# Nanobody variants against a DUF115 domain-containing protein

The target is a DUF115 domain-containing protein from the TACK group.

Target sequence: MAQALVEEYRFGRIVIEGKAYERDVIVTPSGVLSPWWRKEGHLLTLEDLEEAAEAQVDCVVIGTGYSGMMEVLDDVVERFRKKGVKVYIADTRKAVEIYNQLVQKGAKVLAAFHLTC

Starting nanobody, numbered sequentially along the chain: QVQLQESGGGLVQPGGSLRLSCAASGFSIDDYAMSWVRQAPGEGREWVSGILADIDLKDYADSVKGRFTIARDNVKNTLYLLMDSLKSDDTAVYYCAKDPGIRFSSKLEYIDSWGQGTQVTVSS

Predicted starting complex, target first:
């Protein structure tokens, strides 16, 4: 079963499977978790991914915000790398493009999209 | 051991073309974001182009868009920069660069590996 593509992204708004989300999202093969928020707003840690960090996926895509302001700790990257899971990090406009290309190629993806700054 | 070795620079007339190569060893270029970065005399480093080779996603600085093309050969583990319509403003040392976190970004602060650079001179 193919994962849903992101249909639209703008500052503060993302559309997936016809539903608009105006809070940050985590996307897995099982669905969309929203609102997704972090203990520190401009910092992503492993704890912020909660149970989604255990999803069985081929790769991870992290959108760091429209302006790329969210910092991703190296520990996040290393945890997934140790599992053989590739981690892509970009501002959210580019991250959505990466996510859609990976899903179109049949990958199972964990995505974390910060929608504003 | 990660190594990046650029080649293909030289002296060229305005309007001319060059192809730069970056031979990578110690890692696969498919596993990382790769970039070309240049530094003109007396100036800071300027990001020129980047690629995520595994999904063939490419990006370019506005100053070179339409004139430069980033490409790769995964069999040879080699990154290329095809430069057309060269101008005197393109005179610089060109570096190949690797991002360890697979950050597809024009920001240079995350780059962990640089080549030694290859000189491109566009003379009037």
């Amino acid at each position: 079963m193919a994962q849903a593509l992101v249909e639209e992204y703008r500052f503060g708004r993302i559309v997936i499977e016809g539903k608009a989300y105006e809070r940050d999202v985590i996307v897995t093969p099982s669905g969309v978790l929203s609102p997704w928020w972090r203990k520190e707003g401009h910092l992503l840690t492993l704890e912020d991914l909660e149970e989604a960090a255990e999803a069985q996926v081929d790769c991870v895509v992290i959108g760091t915000g429209y302006s790329g302001m969210m910092e991703v700790l190296d520990d996040v990257v290393e945890r997934f790398r140790k599992k053989g899971v590739k981690v892509y990090i970009a501002d959210t406009r580019k991250a959505v493009e990466i996510y859609n290309q990976l899903v179109q190629k049949g990958a199972k993806v964990l995505a974390a999209f910060h929608l504003t700054c | 051991q990660v190594q990046l070795q650029e080649s293909g620079g030289g002296l060229v007339q305005p309007g001319g073309s060059l192809r730069l190569s970056c031979a990578a060893s110690g890692f696969s270029i498919d596993d990382y974001a790769m970039s070309w970065v240049r530094q003109a005399p007396g100036e800071g480093r300027e990001w020129v182009s980047g690629i995520l080779a595994d999904i063939d996603l490419k990006d370019y600085a506005d100053s070179v868009k339409g004139r430069f093309t980033i490409a790769r050969d995964n069999v040879k583990n080699t990154l290329y920069l095809l430069m057309d319509s060269l101008k005197s403003d393109d005179t610089a040392v060109y570096y190949c660069a690797k991002d360890p976190g697979i950050r597809f970004s024009s920001k240079l602060e995350y780059i962990d590996s640089w080549g030694q650079g290859t000189q491109v001179t566009v003379s009037s």

All structures and binding changes come from computational prediction, not measurement.

## Design 1: D54I + D59S

D54I + D59S has far lower predicted affinity than the starting nanobody, which remains the running best. Both CDR2 aspartates originally form salt bridges, D54 with target K86 and D59 with target K94, and D54 also hydrogen-bonds to target Y88. The variant cannot be placed reliably, plausibly because neither new side chain can balance a lysine's charge.

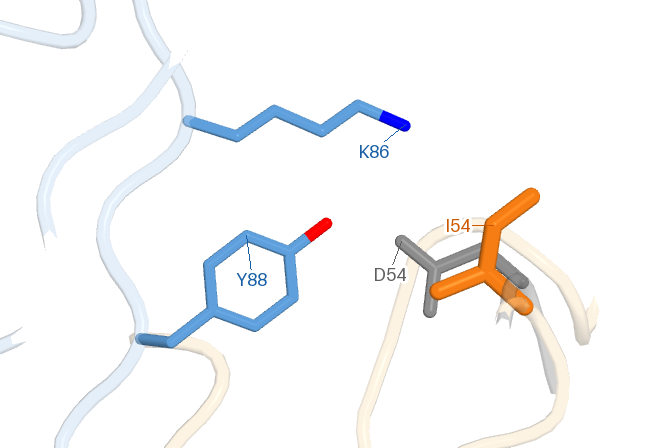
D54I beside target K86 and Y88, with the old side chain gray, the new one orange and target residues blue. Throughout, dashed lines are the polar contacts of just the one model drawn; the text follows the consensus of the predictions, so the two can differ.

## Design 2: D30Q + L57Y + F104Q

D30Q + L57Y + F104Q leaves modelled engagement comparable to the running best and is not kept. In CDR2, Y57 extends the leucine's contact with target I98 to E97 and Q101, hydrogen-bonding to E97. However, CDR1 residue 30 loses its hydrogen bond to target K86, and CDR3 residues 102 and 104 lose their backbone pairing with target I89, which Q104 only grazes. Gains and losses may cancel.

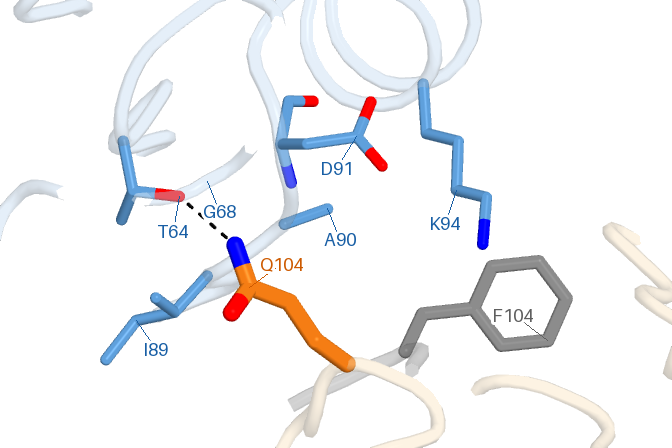
F104Q near target I89, A90, D91 and K94.

## Design 3: L52F + D59Y + I102P

After L52F + D59Y + I102P, predicted binding moves downward. In the running best, CDR2 L52 rests against target Y88 and I98, while I102 lies along the target's K86–I89 segment. The new arrangement is uncertain. Proline lacks the amide hydrogen used in strand pairing, phenylalanine adds bulk, and tyrosine cannot form the salt bridge to target K94, so any of the three could contribute.

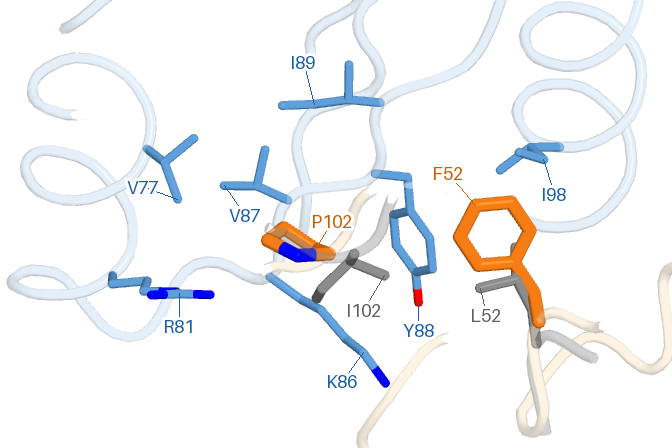
I102P and L52F near target K86, V87, Y88, I89 and I98.

## Design 4: I55N + R103E

The I55N + R103E variant is expected to be a much weaker binder than the running best. Beforehand, CDR2 I55 touches target I98, and CDR3 R103 lies against target I89 and pairs with D74. No dependable complex emerges. A polar group facing the target's isoleucine and a negative charge facing its aspartate are both possible mismatches.

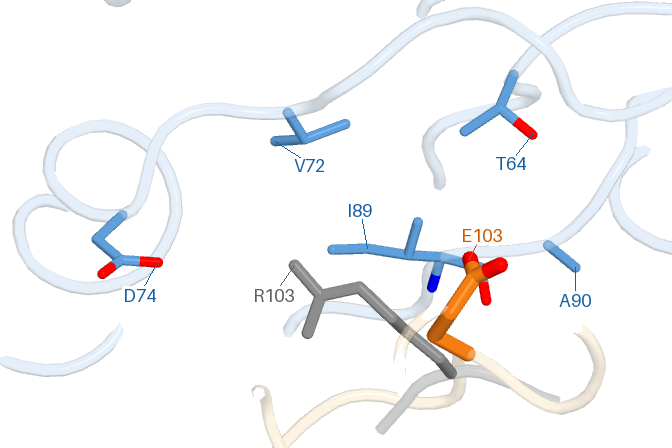
R103E near target V72, D74 and I89.

## Design 5: D99N + F104L

D99N + F104L has higher predicted affinity and becomes the running best. In CDR3, residue 99 makes no lasting target contact in either form. L104 keeps the phenylalanine's backbone bond to target I89 and its packing against K94, so these need no aromatic ring. Binder R103 loses its salt bridge to target D74. The contacts do not explain the gain.

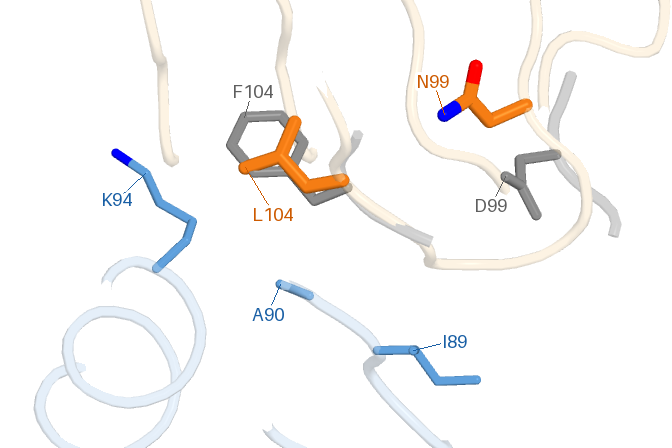
F104L and D99N with target I89, A90 and K94.

## Design 6: L52F + K58W + I102W

L52F + K58W + I102W sharply reduces modelled engagement relative to the running best. There, L52 and I102 sit at the interface, with I102 against target K86 and Y88, while CDR2 K58 just brushes target K94. Three large aromatic groups may crowd this surface, although the variant's position is too uncertain to show it.

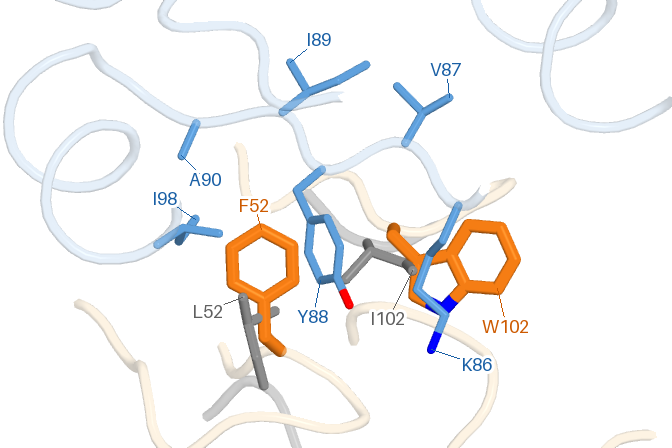
I102W and L52F near target K86, Y88, I89 and I98.

## Design 7: D54I + K107Q

After D54I + K107Q, computed binding falls far below the running best. Isoleucine cannot reproduce the bonds from D54 to target K86 and Y88. Glutamine replaces a CDR3 lysine that hydrogen-bonds to the backbone of target S67 and G68. The new contacts are unresolved, but a second large loss involving D54I suggests that this aspartate matters.

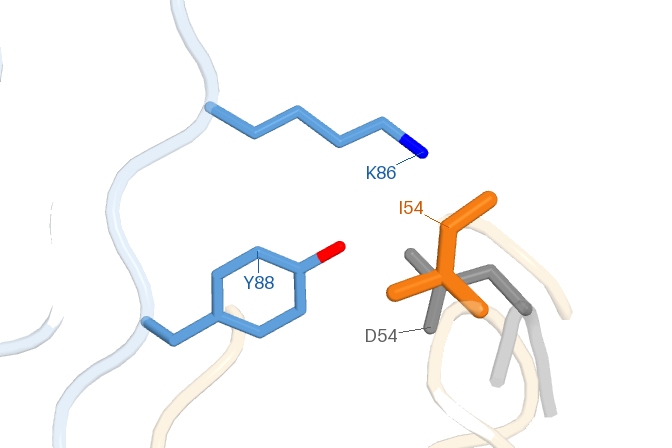
D54I near target K86 and Y88, with the variant superimposed on the earlier design's pose.

## Design 8: I55M + L57F + Y110Q

Versus the running best, I55M + L57F + Y110Q is predicted to be the weaker binder. M55 keeps target I98 and adds Y88 and Q101. F57 keeps target E97 and I98 while trading Q101 for K94. CDR3 residue 110 has no stable contact before or after. The contacts offer no clear cause, and touching more residues need not mean fitting better.

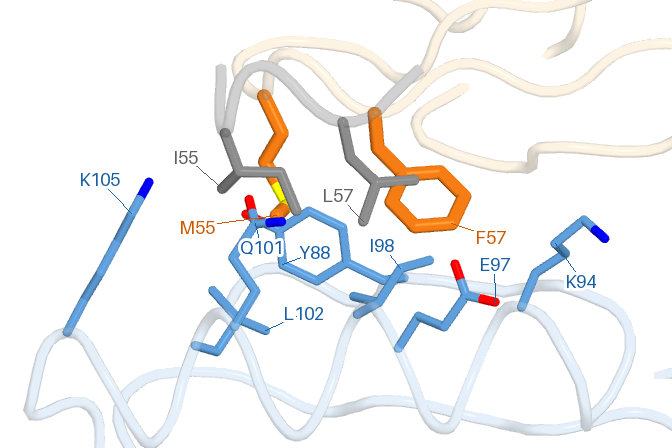
L57F and I55M with target Y88, K94, E97, I98 and Q101.

## Design 9: D59G + R103K + Y110R

Predicted affinity for D59G + R103K + Y110R is far lower than for the running best. Glycine removes the side chain that pairs with target K94 and may loosen CDR2. Lysine preserves the charge of R103, but perhaps not its fit against target I89. Without a trustworthy structure, both explanations remain tentative.

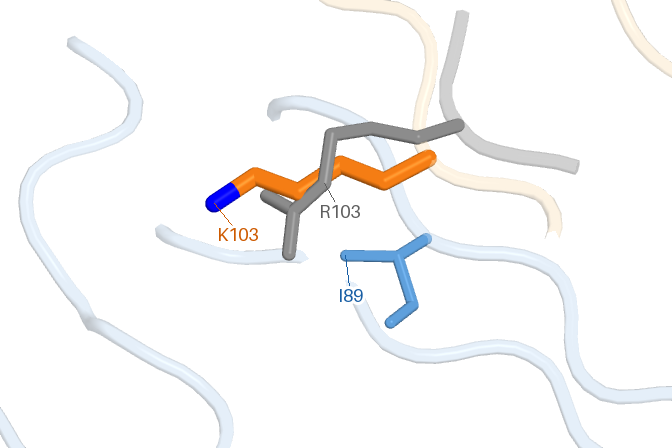
R103K beside target I89.

## Design 10: D54E + R103Y + Y110H

With D54E + R103Y + Y110H, modelled engagement is greatly reduced from the running best. Glutamate retains the charge that D54 presents to target K86 but is one carbon longer, and tyrosine puts a rigid ring where R103 meets target I89. No clear binding mode results. Reach may matter at position 54, though the other replacements could also account for the loss.

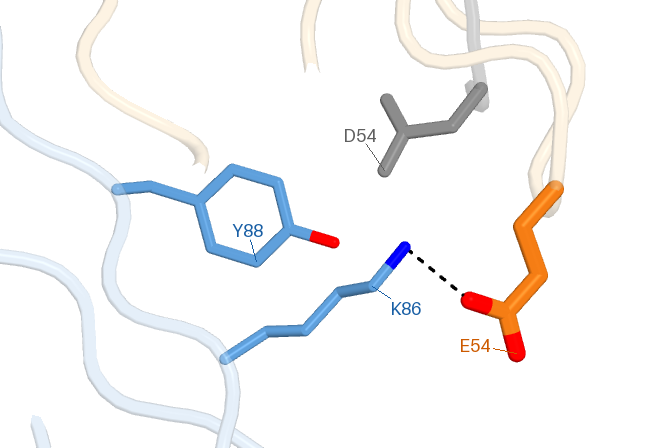
D54E beside target K86 and Y88.

## Design 11: L57I + K58T + I102E

After L57I + K58T + I102E, predicted binding moves steeply upward, and all three replacements are carried forward. I57 retains contact with target E97, I98 and Q101. T58 gains a backbone hydrogen bond with target K94, and binder D54 and I55 now press against target Y88. Despite its charge, E102 packs against target K86 and Y88 and pairs with the I89 backbone as isoleucine does, with no salt bridge. A better-seated CDR2 may explain the gain, but no single replacement can be credited.

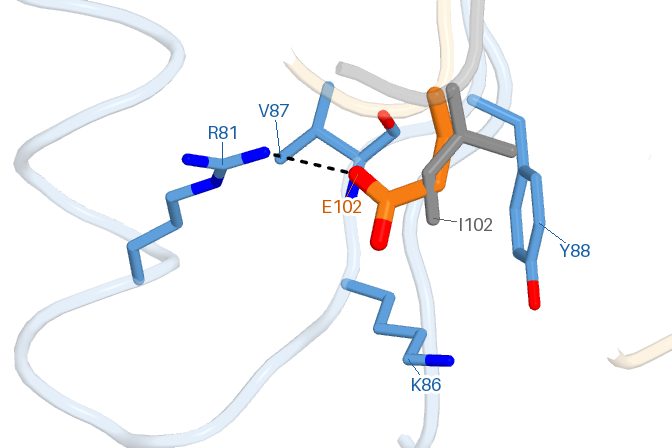
I102E near target R81, K86, V87 and Y88.

## Design 12: D54V + I57V + E102V

The D54V + I57V + E102V variant is expected to bind far more weakly than the new running best. Valine cannot supply the polar bonds from D54 to target K86 and Y88. It also shortens residue 57 against the target helix and residue 102 against the strand. The placement is unreliable, but earlier losses make position 54 the leading suspect.

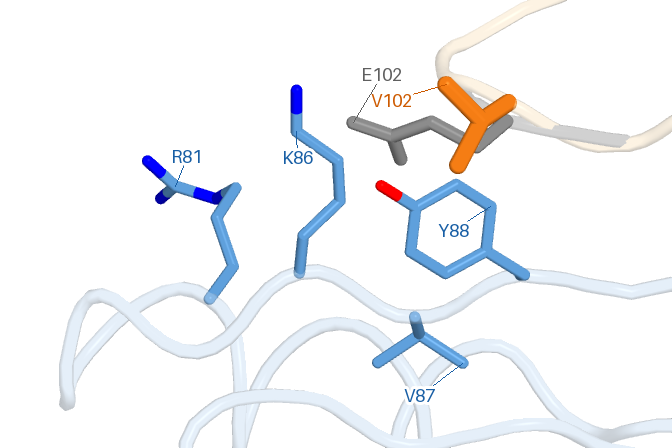
E102V near target R81, K86, V87 and Y88.

## Design 13: D30I + E102L

D30I + E102L has higher computed affinity and becomes the running best. I30 gives up the backbone hydrogen bond with target K86, which therefore seems dispensable. Binder L102 preserves the packing against target K86 and Y88 and the backbone bond to I89. Leucine may better suit the lysine's hydrocarbon stem and the tyrosine ring, though its effect is not isolated.

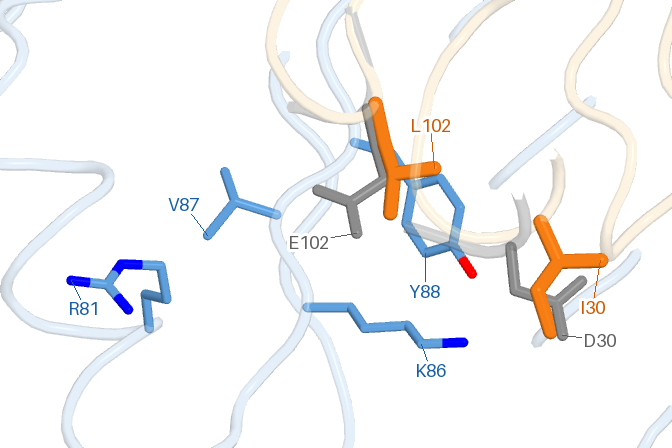
E102L and D30I with target R81, K86, V87 and Y88.

## Design 14: L52F + I55L + L104Y

L52F + I55L + L104Y greatly reduces predicted engagement relative to the running best. F52 adds target Y88 to its I98 contact, and Y104 keeps the leucine's contacts. L55 still meets target Y88 and I98 but exchanges a backbone hydrogen bond with Q101 for packing. Binder D59 even regains a salt bridge to target K94. These modest shifts do not explain so large a loss, although every design containing L52F fares worse.

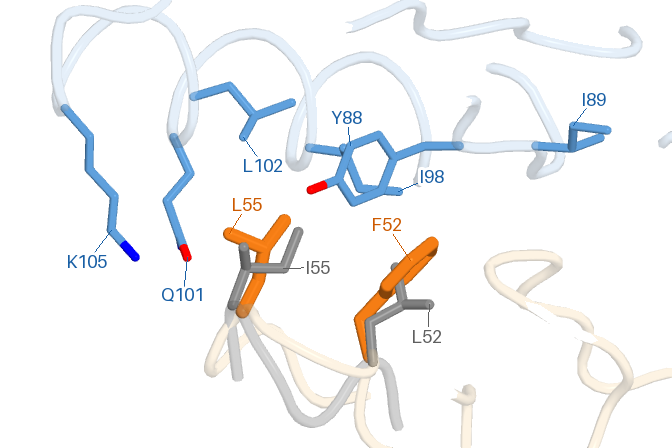
I55L and L52F near target Y88, I98 and Q101.

## Design 15: D54I + T58Y + L102S

After D54I + T58Y + L102S, modelled binding drops far below the running best. I54 loses the salt bridge to target K86 and the hydrogen bond to Y88, which it now scarcely reaches. Y58 keeps the backbone bond with target K94. S102 holds on to target Y88 and I89, but hydrogen-bonds to K86 instead of packing against it. Losing D54 is again a likely cause.

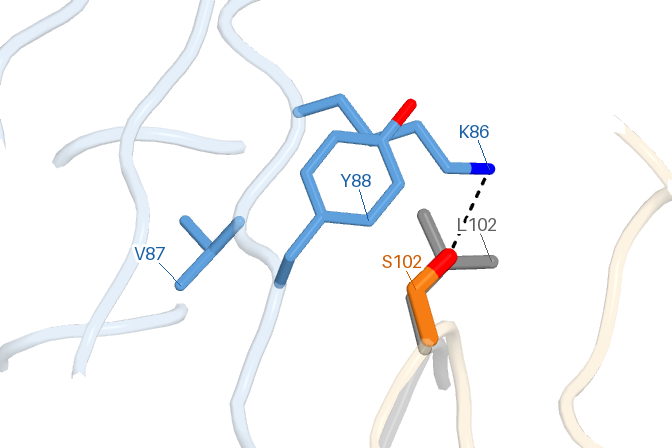
L102S beside target K86, V87 and Y88.

## What the target wants from a binder

Design 13 is the best overall, with far stronger predicted binding than the start. It carries D30I + L57I + K58T + D99N + I102L + F104L.

Its sequence: QVQLQESGGGLVQPGGSLRLSCAASGFSIIDYAMSWVRQAPGEGREWVSGILADIDITDYADSVKGRFTIARDNVKNTLYLLMDSLKSDDTAVYYCAKNPGLRLSSKLEYIDSWGQGTQVTVSS

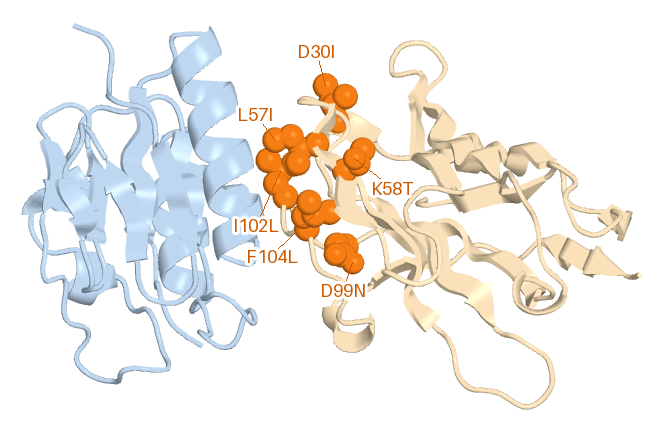
The whole final complex, with the target pale blue, the binder pale orange and side chains that differ from the start as orange spheres.

The predictions favor a CDR3 that pairs with the backbone of target I89 through binder residues 102 and 104. Leucine suits both positions, packing against target K86 and Y88 from 102 and against K94 from 104. Position 102 also accommodates glutamate. Between them, R103 is favored against target I89 even without its salt bridge.

In CDR2, they favor aspartate at 54 to bond with target K86 and Y88, and the aliphatic L52, I55 and I57 around target I98. Small, polar T58 and acidic D59 meet target K94.

They most consistently disfavor replacing D54, even with glutamate. Phenylalanine at 52, proline or tryptophan at 102, and replacements of I55, D59 or R103 also appear only in designs predicted to bind more weakly. Because these replacements always come in combination, each is a caution rather than an isolated effect.